# Nanobody substitutions against a PqqD family protein

The target is a PqqD family protein from Thermoproteota.

Target sequence: MSEECRKYVIRVGDKEIFLGPDVMRVLHEYLHRPMSLEELARRLGLETWEEAYEVVKKVPAWALWTPLTMWILRLKKEGCISESEAAEA

Starting nanobody, numbered sequentially along its chain: QVQLQESGGGLVQAGGSLRLSCAASGYTSSINSQAWYRQAPGKEREFVAAITEEGPPDYADSVKGRFTISRDNAKNTVYLQMNSLKPEDTAVYYCAAKYFDGQYSETYWGQGTQVTVSS

Predicted starting complex, target first:
């Protein structure tokens, strides 16, 4: 992963989570539909609700305020996901 | 419930500076992110800047390098420092906040403050 794309990696404990299309889809669902932090943790491969809350606090601000499709286009434009990954999103 | 009140707008010459404030009141202990939007007459509301508790702030390309978002958690207030203002920045500026309680998210909007930049 390129150095400029490291800004899209969230560290929680000894884990790293890349904010790619699949993760962002889960976060978008959390933001718009009832979902507990325990379920969010499960969906993200985290062990505790506290870890999931850390992810939510560390999500880049623009991602919270823009539609998912715009986030995916940003990742593609910056070379952090492939053309095929962006198309499948 | 959260109420947001913008202040600091006004008339300024091109090249000048203004600082907008957005004071939050009500149940503010769980506000997770704040943003500024703006809307010029006859145009759609557009994103300007946003800030979170721990993540980096973000800016629209048209304001990068000129505007700075910051917040004072003790005062429940977010700021937008606007430098090198241009007539194109003329708009009503709205503050917004997202609140998360682990199960639900809510978005709150302020009433807006007018910024007018003359040539």
């Amino acid at each position: 992963m390129s150095e400029e794309c490291r800004k899209y990696v969230i560290r929680v404990g000894d884990k790293e989570i890349f904010l790619g299309p699949d993760v962002m889809r889960v976060l978008h669902e959390y933001l718009h539909r009832p979902m507990s932090l325990e379920e969010l943790a499960r969906r993200l491969g985290l062990e505790t609700w506290e870890e999931a809350y850390e992810v939510v606090k560390k999500v880049p601000a623009w991602a919270l305020w823009t539609p998912l499709t715009m986030w995916i286009l940003r990742l593609k434009k910056e070379g952090c996901i492939s053309e095929s990954e962006a198309a499948e999103a | 419930q959260v109420q947001l009140q913008e202040s600091g707008g006004g008339l300024v010459q091109a090249g000048g500076s203004l600082r907008l404030s957005c004071a939050a009141s009500g149940y503010t202990s769980s506000i997770n992110s704040q943003a500024w939007y703006r809307q010029a007459p006859g145009k759609e509301r557009e994103f300007v800047a946003a800030i979170t508790e721990e993540g980096p702030p973000d800016y629209a390309d048209s304001v990068k390098g000129r505007f700075t978002i910051s917040r004072d958690n003790a005062k429940n207030t977010v700021y937008l420092q606007m430098n090198s203002l241009k007539p194109e920045d003329t708009a009503v500026y709205y503050c917004a906040a997202k609140y998360f309680d682990g199960q639900y998210s809510e978005t709150y909007w302020g009433q807006g403050t007018q910024v007018t930049v003359s040539s």

Every structure and outcome described here is predicted by a model, and none is measured in an experiment.

1. With the starting nanobody as the baseline, what comes of changing Ser33 to Asn in CDR1, and Glu54 to Asp and Asp58 to Ser in CDR2? The variant is strongly disfavored by the calculation. In the baseline, Ser33 hydrogen-bonds to target Trp65, while Glu54 and Asp58 form salt bridges with target Lys57 and Arg74, respectively. Serine cannot keep the Arg74 bridge, but the variant has no reliable placement, and the three effects cannot be separated.

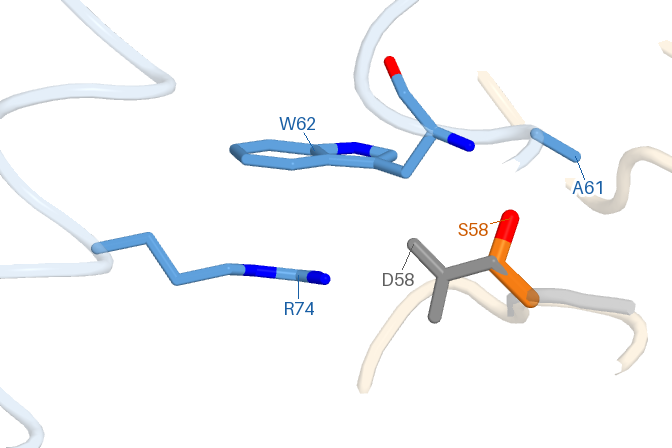
Asp58 to Ser near target Ala61, Trp62 and Arg74, with the variant laid onto the baseline pose, the old side chain gray, the new one orange and target residues blue. Dashes in these pictures mark polar contacts in a single prediction; some don't hold up in repeat predictions, and the text doesn't count them.

2. How does Thr107 to Asp in CDR3 fare alone? The calculation disfavors it. Thr107 rests against target Trp65, and with aspartate the binding geometry becomes uncertain. A charge that prefers water probably makes a poor neighbor for this indole ring.

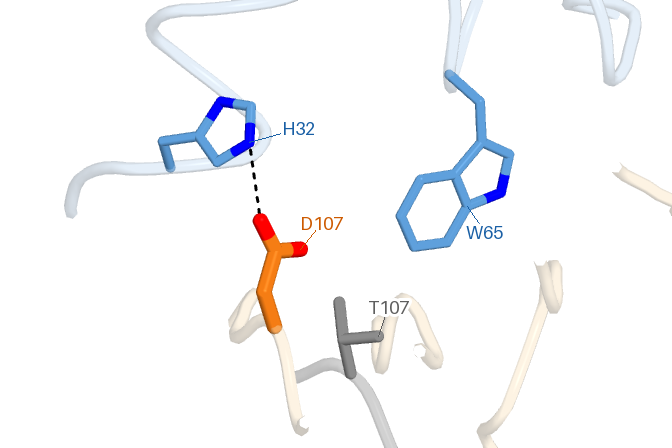
Thr107 to Asp beside target His32 and Trp65.

3. What if Gln34 to Thr in CDR1 joins Glu53 to Trp, Glu54 to Asp and Pro56 to Glu in CDR2? This combination is heavily disfavored. Of the original residues, only Glu54 engages the target appreciably, at Lys57 and Lys58. The variant cannot be placed with confidence, so its contacts offer no explanation.

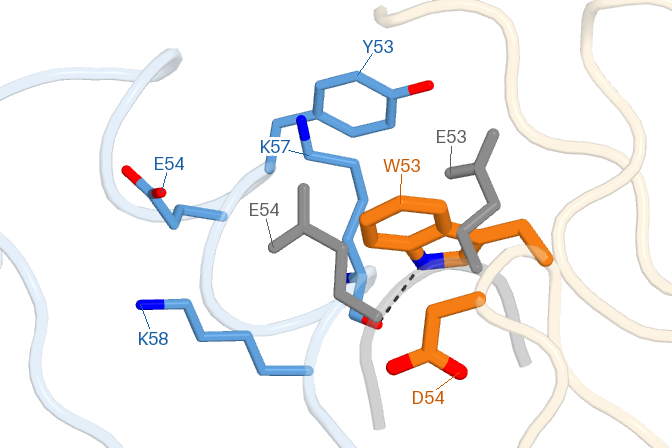
Glu54 to Asp and Glu53 to Trp, with target Tyr53, Glu54, Lys57 and Lys58.

4. What is the effect of Pro56 to Asn in CDR2 with Lys98 to Arg and Gln103 to Gly in CDR3? The variant is disfavored. Lys98 lies against target Trp65, whereas Pro56 and Gln103 only skim the target. A bulkier charged group or looser loops could be responsible, but there is no dependable model of the complex to consult.

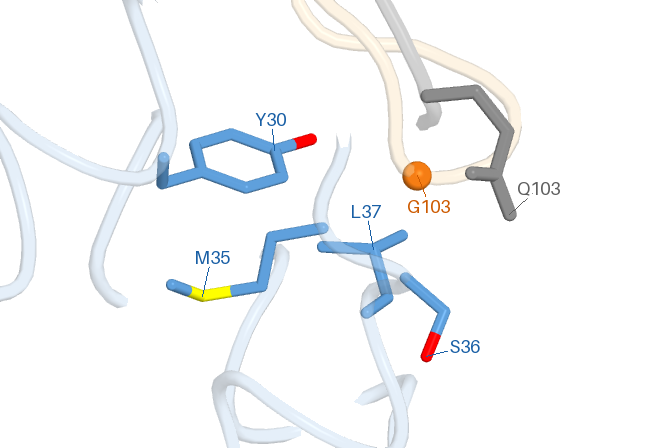
Gln103 to Gly near target Tyr30, Met35, Ser36 and Leu37.

5. What does Gln103 to Gly do by itself? It is neither favored nor disfavored, and the baseline stays. Glutamine's faint contact with target residues Arg33 through Ser36 gives way to a hydrogen bond from the glycine backbone to target Tyr30. The previous loss therefore seems to involve the other substitutions.

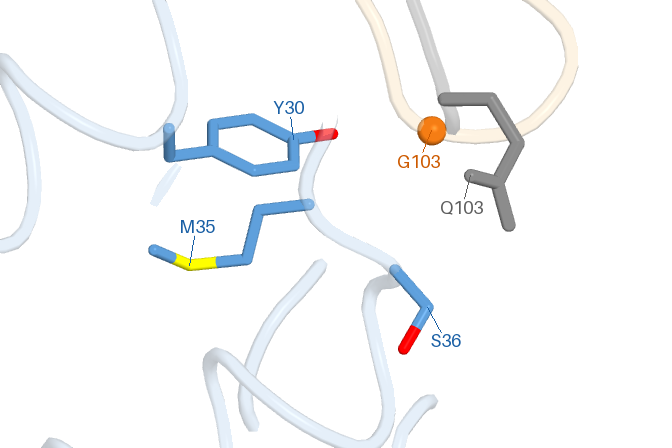
Gln103 to Gly with target Tyr30, Met35 and Ser36.

6. How does Gln103 to Gly fare alongside Thr52 to Ile, Glu53 to Arg and Glu54 to Asp in CDR2? The calculation disfavors the set by a wide margin. Thr52 sits against target Ala61, and Glu53 and Glu54 lie near target Lys57. Added bulk or a positive charge facing that lysine might interfere, though the variant's position is too uncertain to tell.

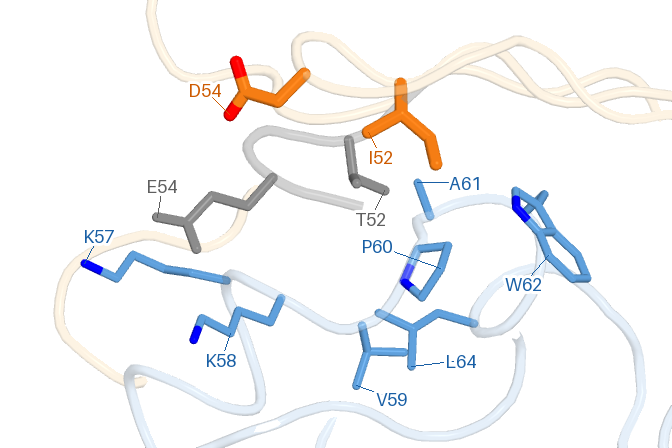
Thr52 to Ile and Glu54 to Asp, with target Lys57 through Trp62 and Leu64.

7. What follows from Asn32 to Ile and Gln34 to Thr in CDR1, plus Glu54 to Asp and Pro56 to Asp in CDR2? This variant is favored by the calculation and becomes the baseline. Where Asn32 only grazes target Tyr53 and Val56, Ile32 settles against target Leu64. Asp54 has no lasting contact, giving up the salt bridge to target Lys57 but also escaping the like charge of the target's own Glu54. Thr34 and Asp56 remain peripheral.

Elsewhere, binder Lys98 reaches target Leu64, Phe100 moves from target Leu31 to Tyr53, and Ala50 leaves target Ala61. New hydrophobic contact and reduced repulsion are plausible contributors, but neither is isolated.

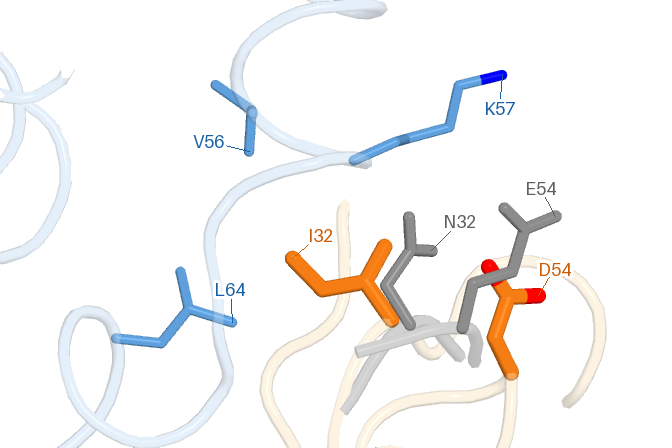
Glu54 to Asp and Asn32 to Ile near target Val56, Lys57 and Leu64, with the old binder laid onto the new pose.

8. What happens on changing Ala50 to Leu in CDR2? The substitution is strongly disfavored. Alanine's methyl group meets target Trp65, and the leucine variant finds no convincing fit. There is probably too little room beside the ring for a larger, branched side chain.

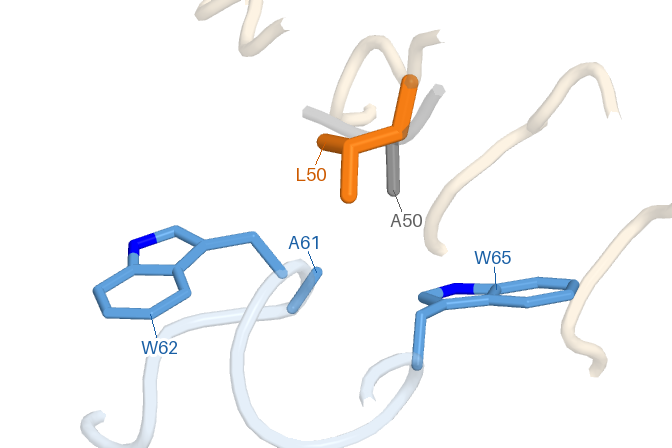
Ala50 to Leu beside target Ala61, Trp62 and Trp65.

9. What about Ala35 to His in CDR1? The calculation sharply disfavors it. Ala35 also lines the space around target Trp65, and with histidine the complex is no longer reliably predicted. The imidazole likely claims space that the tryptophan needs.

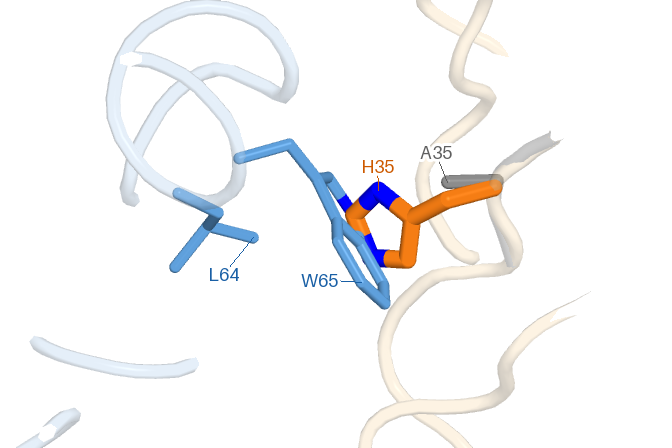
Ala35 to His near target Leu64 and Trp65, with the variant laid onto the baseline pose.

10. How does Thr34 to Met in CDR1 combine with Gln103 to Gly and Ser105 to Leu in CDR3? The result is strongly favored, and all three substitutions enter the baseline. Leu105 keeps serine's contacts with target Tyr30 and Leu31, offers them more nonpolar surface, and adds a backbone hydrogen bond to that tyrosine. Binder position 103 trades a backbone bond with target Leu37 for one to Tyr30, while Met34, like threonine, only brushes target Trp65. Leucine is an appealing explanation, but it is not tested alone.

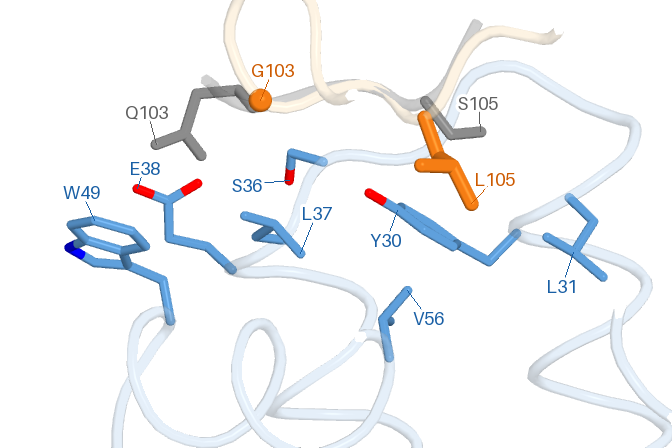
Gln103 to Gly and Ser105 to Leu amid target Tyr30, Leu31, Ser36, Leu37, Glu38, Trp49 and Val56.

11. What does Phe100 to Ile in CDR3 bring? The calculation favors it, so Ile100 is carried forward. Both side chains contact target Tyr30, Leu37, Tyr53 and Val56, while binder Lys98 loses touch with target Leu64. The contacts alone do not explain the gain, although a compact aliphatic group may fit this hydrophobic patch more comfortably than a flat ring.

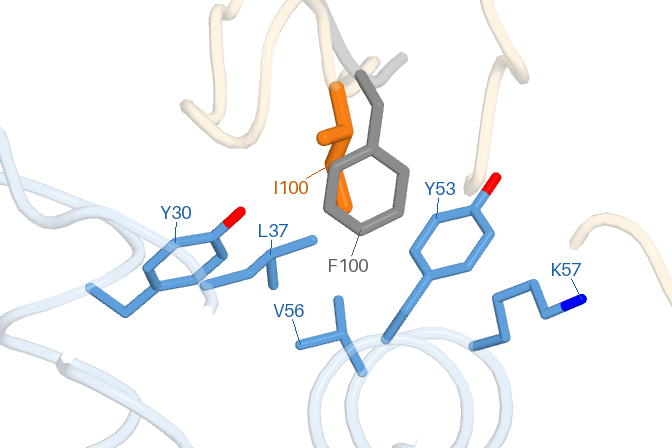
Phe100 to Ile among target Tyr30, Leu37, Tyr53, Val56 and Lys57.

12. What if Asp56 to Lys in CDR2 accompanies Lys98 to Arg, Ile100 to Leu and Tyr104 to Arg in CDR3? The variant is heavily disfavored. Leu100 retains only target Tyr53 from the hydrophobic patch, and Arg104 loses tyrosine's close fit against target Pro34, Met35 and Ser36. A backbone bond that the baseline's Gly103 makes with target Leu37 also disappears. Arg98 gains target Leu31 and a hydrogen bond to the Leu64 backbone, and Ala50 regains target Ala61, but these apparently cannot offset the loosened CDR3.

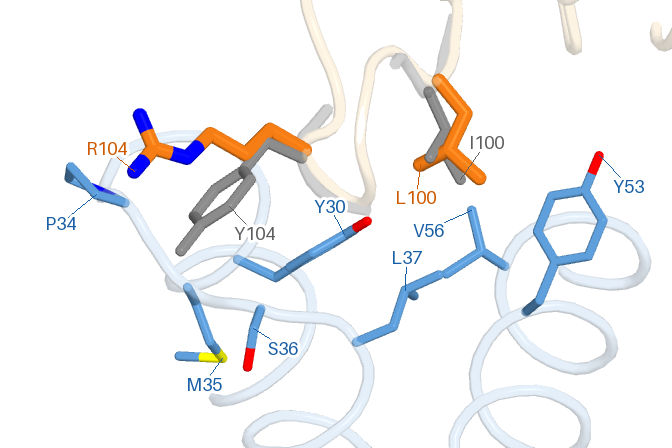
Ile100 to Leu and Tyr104 to Arg, with target Tyr30, Pro34 through Leu37, Tyr53 and Val56.

13. Where do Thr52 to Val, Asp58 to Tyr and Tyr59 to Phe in CDR2, with Gly103 to Asn in CDR3, leave the design? It is disfavored by the calculation. Tyr58 touches target Ala61, Trp62 and Thr66 but forfeits the Arg74 salt bridge. Val52 still meets target Ala61, Phe59 has no stable partner, and Asn103 adds contact with target Leu37 and a hydrogen bond to Glu38. Meanwhile, Ile100 loses target Tyr30 and Thr107 loses target Trp65. These losses and the missing bridge may outweigh the additions.

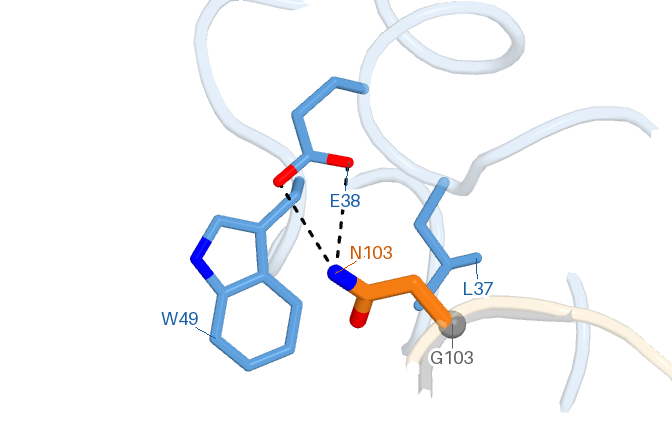
Gly103 to Asn beside target Leu37, Glu38 and Trp49.

14. What results from Ile51 to Phe and Tyr59 to Ile in CDR2, with Ala96 to Phe in CDR3? The calculation strongly disfavors the trio. Ile51 and Tyr59 are marginal to the interface, but Ala96 directly borders target Trp65. A phenyl ring there could crowd the tryptophan, though no trustworthy arrangement emerges and the other substitutions may contribute.

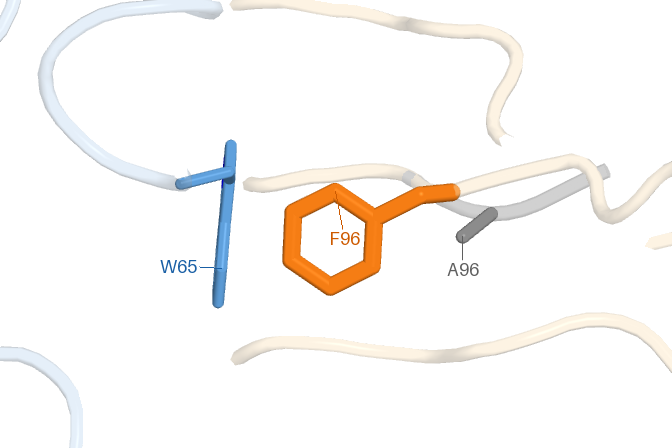
Ala96 to Phe next to target Trp65.

15. What happens on returning Gly103 to Gln? The calculation is essentially indifferent, and glycine stays. Glutamine keeps the backbone bonds to target Tyr30 and Leu37, adding contact with target Ser36 and hydrogen bonds to the backbone of Leu37 and Glu38. Binder Lys98 also regains target Leu64. The extra polar bonds may only repay the cost of taking a flexible side chain out of water.

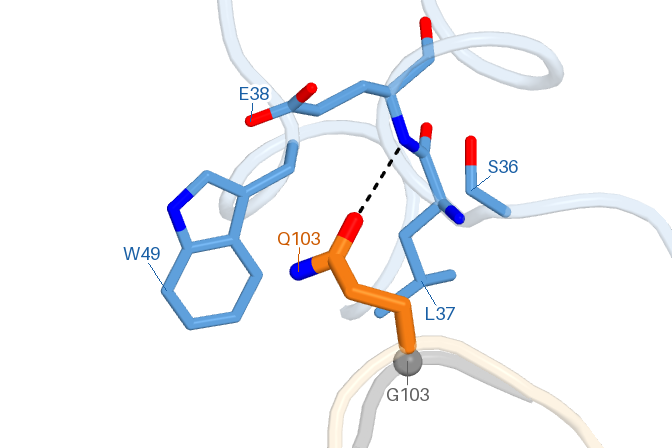
Gly103 to Gln with target Ser36, Leu37, Glu38 and Trp49.

16. How do Ile32 to Thr and Ala35 to Ile in CDR1, Asp58 to Glu in CDR2 and Tyr104 to Phe in CDR3 fare together? They are disfavored by a large margin. The substitutions reach baseline contacts with target Trp65, Trp62, Arg74 and the Pro34 loop, and the new binding geometry is unresolved. Crowding of Trp65 by binder Ile35 would agree with the histidine result, although this variant cannot establish it.

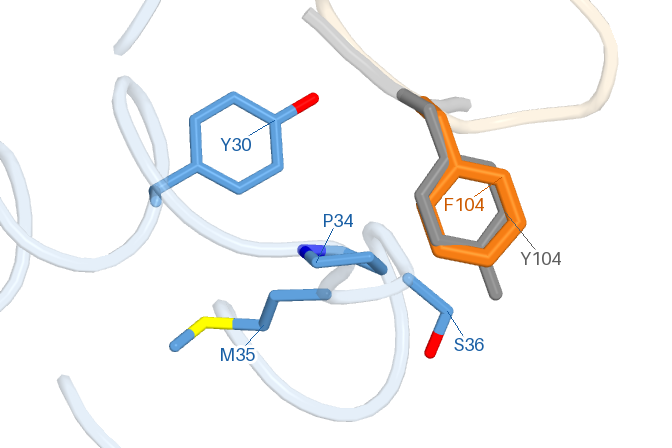
Tyr104 to Phe near target Tyr30, Pro34, Met35 and Ser36.

17. What does Thr52 to His in CDR2 do alone? It is disfavored. Histidine keeps the contact with target Ala61, reaches target Leu64 and hydrogen-bonds to the backbone of target Val59, while binder Lys98 also gains Leu64. These additions do not explain the loss. Burying a larger polar ring may cost more than it returns.

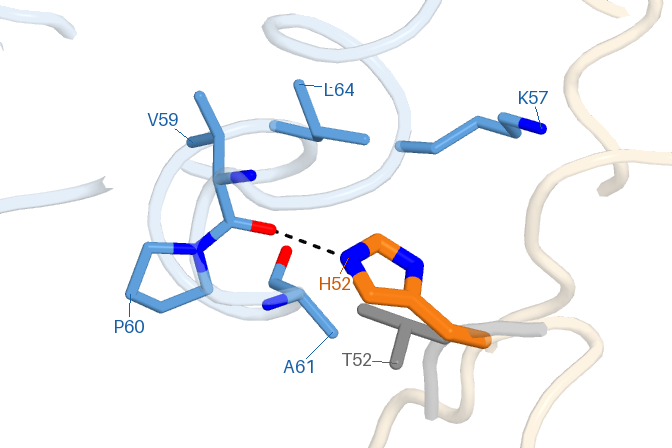
Thr52 to His among target Lys57, Val59, Pro60, Ala61 and Leu64.

18. What comes of Ala50 to Thr in CDR2 with Lys98 to Arg, Tyr104 to Phe and Thr107 to Asn in CDR3? The variant is strongly disfavored by the calculation. Thr50 adds a hydrogen bond to target Trp65 and contacts with Ala61 and Trp62, Arg98 reaches target Leu31 and the Leu64 backbone, and Glu53 gains a salt bridge to target Lys57. Phe104 preserves tyrosine's contacts. However, Asn107 leaves target Trp65 for the Leu31 backbone, and Thr52 loses target Ala61. A disturbed fit around the tryptophan may matter more than the new polar bonds.

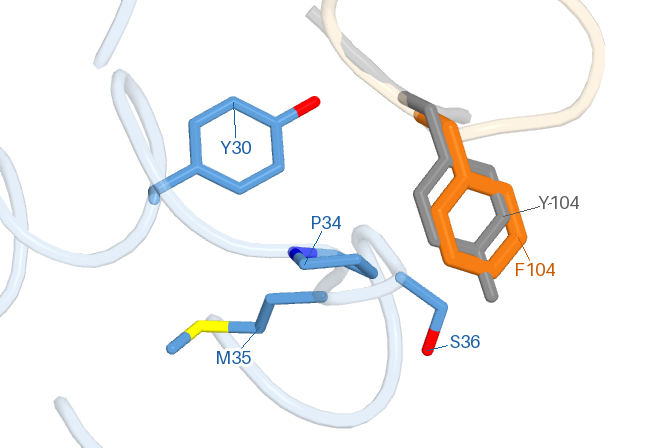
Tyr104 to Phe beside target Tyr30, Pro34, Met35 and Ser36.

The best design overall is variant 11, which the calculation strongly favors over the start. It carries Asn32 to Ile, Gln34 to Met, Glu54 to Asp, Pro56 to Asp, Phe100 to Ile, Gln103 to Gly and Ser105 to Leu, and its interface is predicted with confidence.

Its sequence: QVQLQESGGGLVQAGGSLRLSCAASGYTSSIISMAWYRQAPGKEREFVAAITEDGDPDYADSVKGRFTISRDNAKNTVYLQMNSLKPEDTAVYYCAAKYIDGGYLETYWGQGTQVTVSS

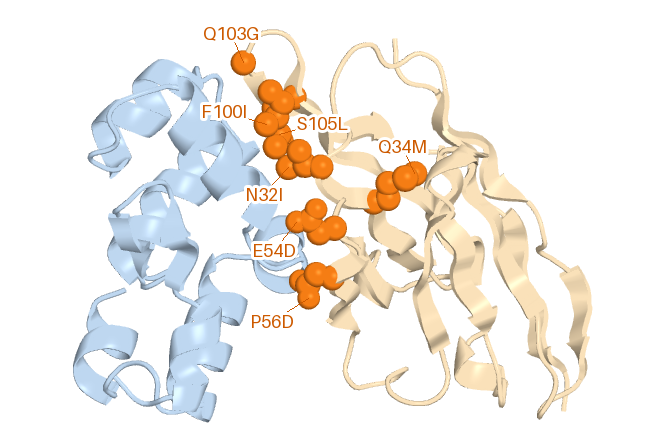
The whole final complex, with the target pale blue, the binder pale orange and side chains that differ from the start as orange spheres.

Above all, the predictions favor a close fit around target Trp65. Binder Ser33 and framework Tyr37 hydrogen-bond to it, while Ala35, Phe47, Ala50, Ala96, Lys98 and Thr107 surround it. The alanines are best kept small, since every variant enlarging one is strongly disfavored, with positions 35 and 50 tested alone. Nearby, the favored designs keep Thr52 against target Ala61, and Asp58 against target Trp62 and paired with Arg74.

In CDR3, the predictions favor aliphatic side chains on the target's hydrophobic surface: Ile100 against target Tyr30, Leu37, Tyr53 and Val56 and, on less direct evidence, Leu105 against target Tyr30 and Leu31. Binder Tyr104 lays an aromatic ring along the target's Pro34 to Ser36 loop, while position 103 bonds through its backbone and accepts glycine or glutamine.

The predictions argue against aspartate at binder position 107 and histidine at 52. Replacing Asp58 or putting arginine at 98 is also suspect, although both appear only in combinations. Additional hydrogen bonds alone are a poor guide to predicted binding against this target.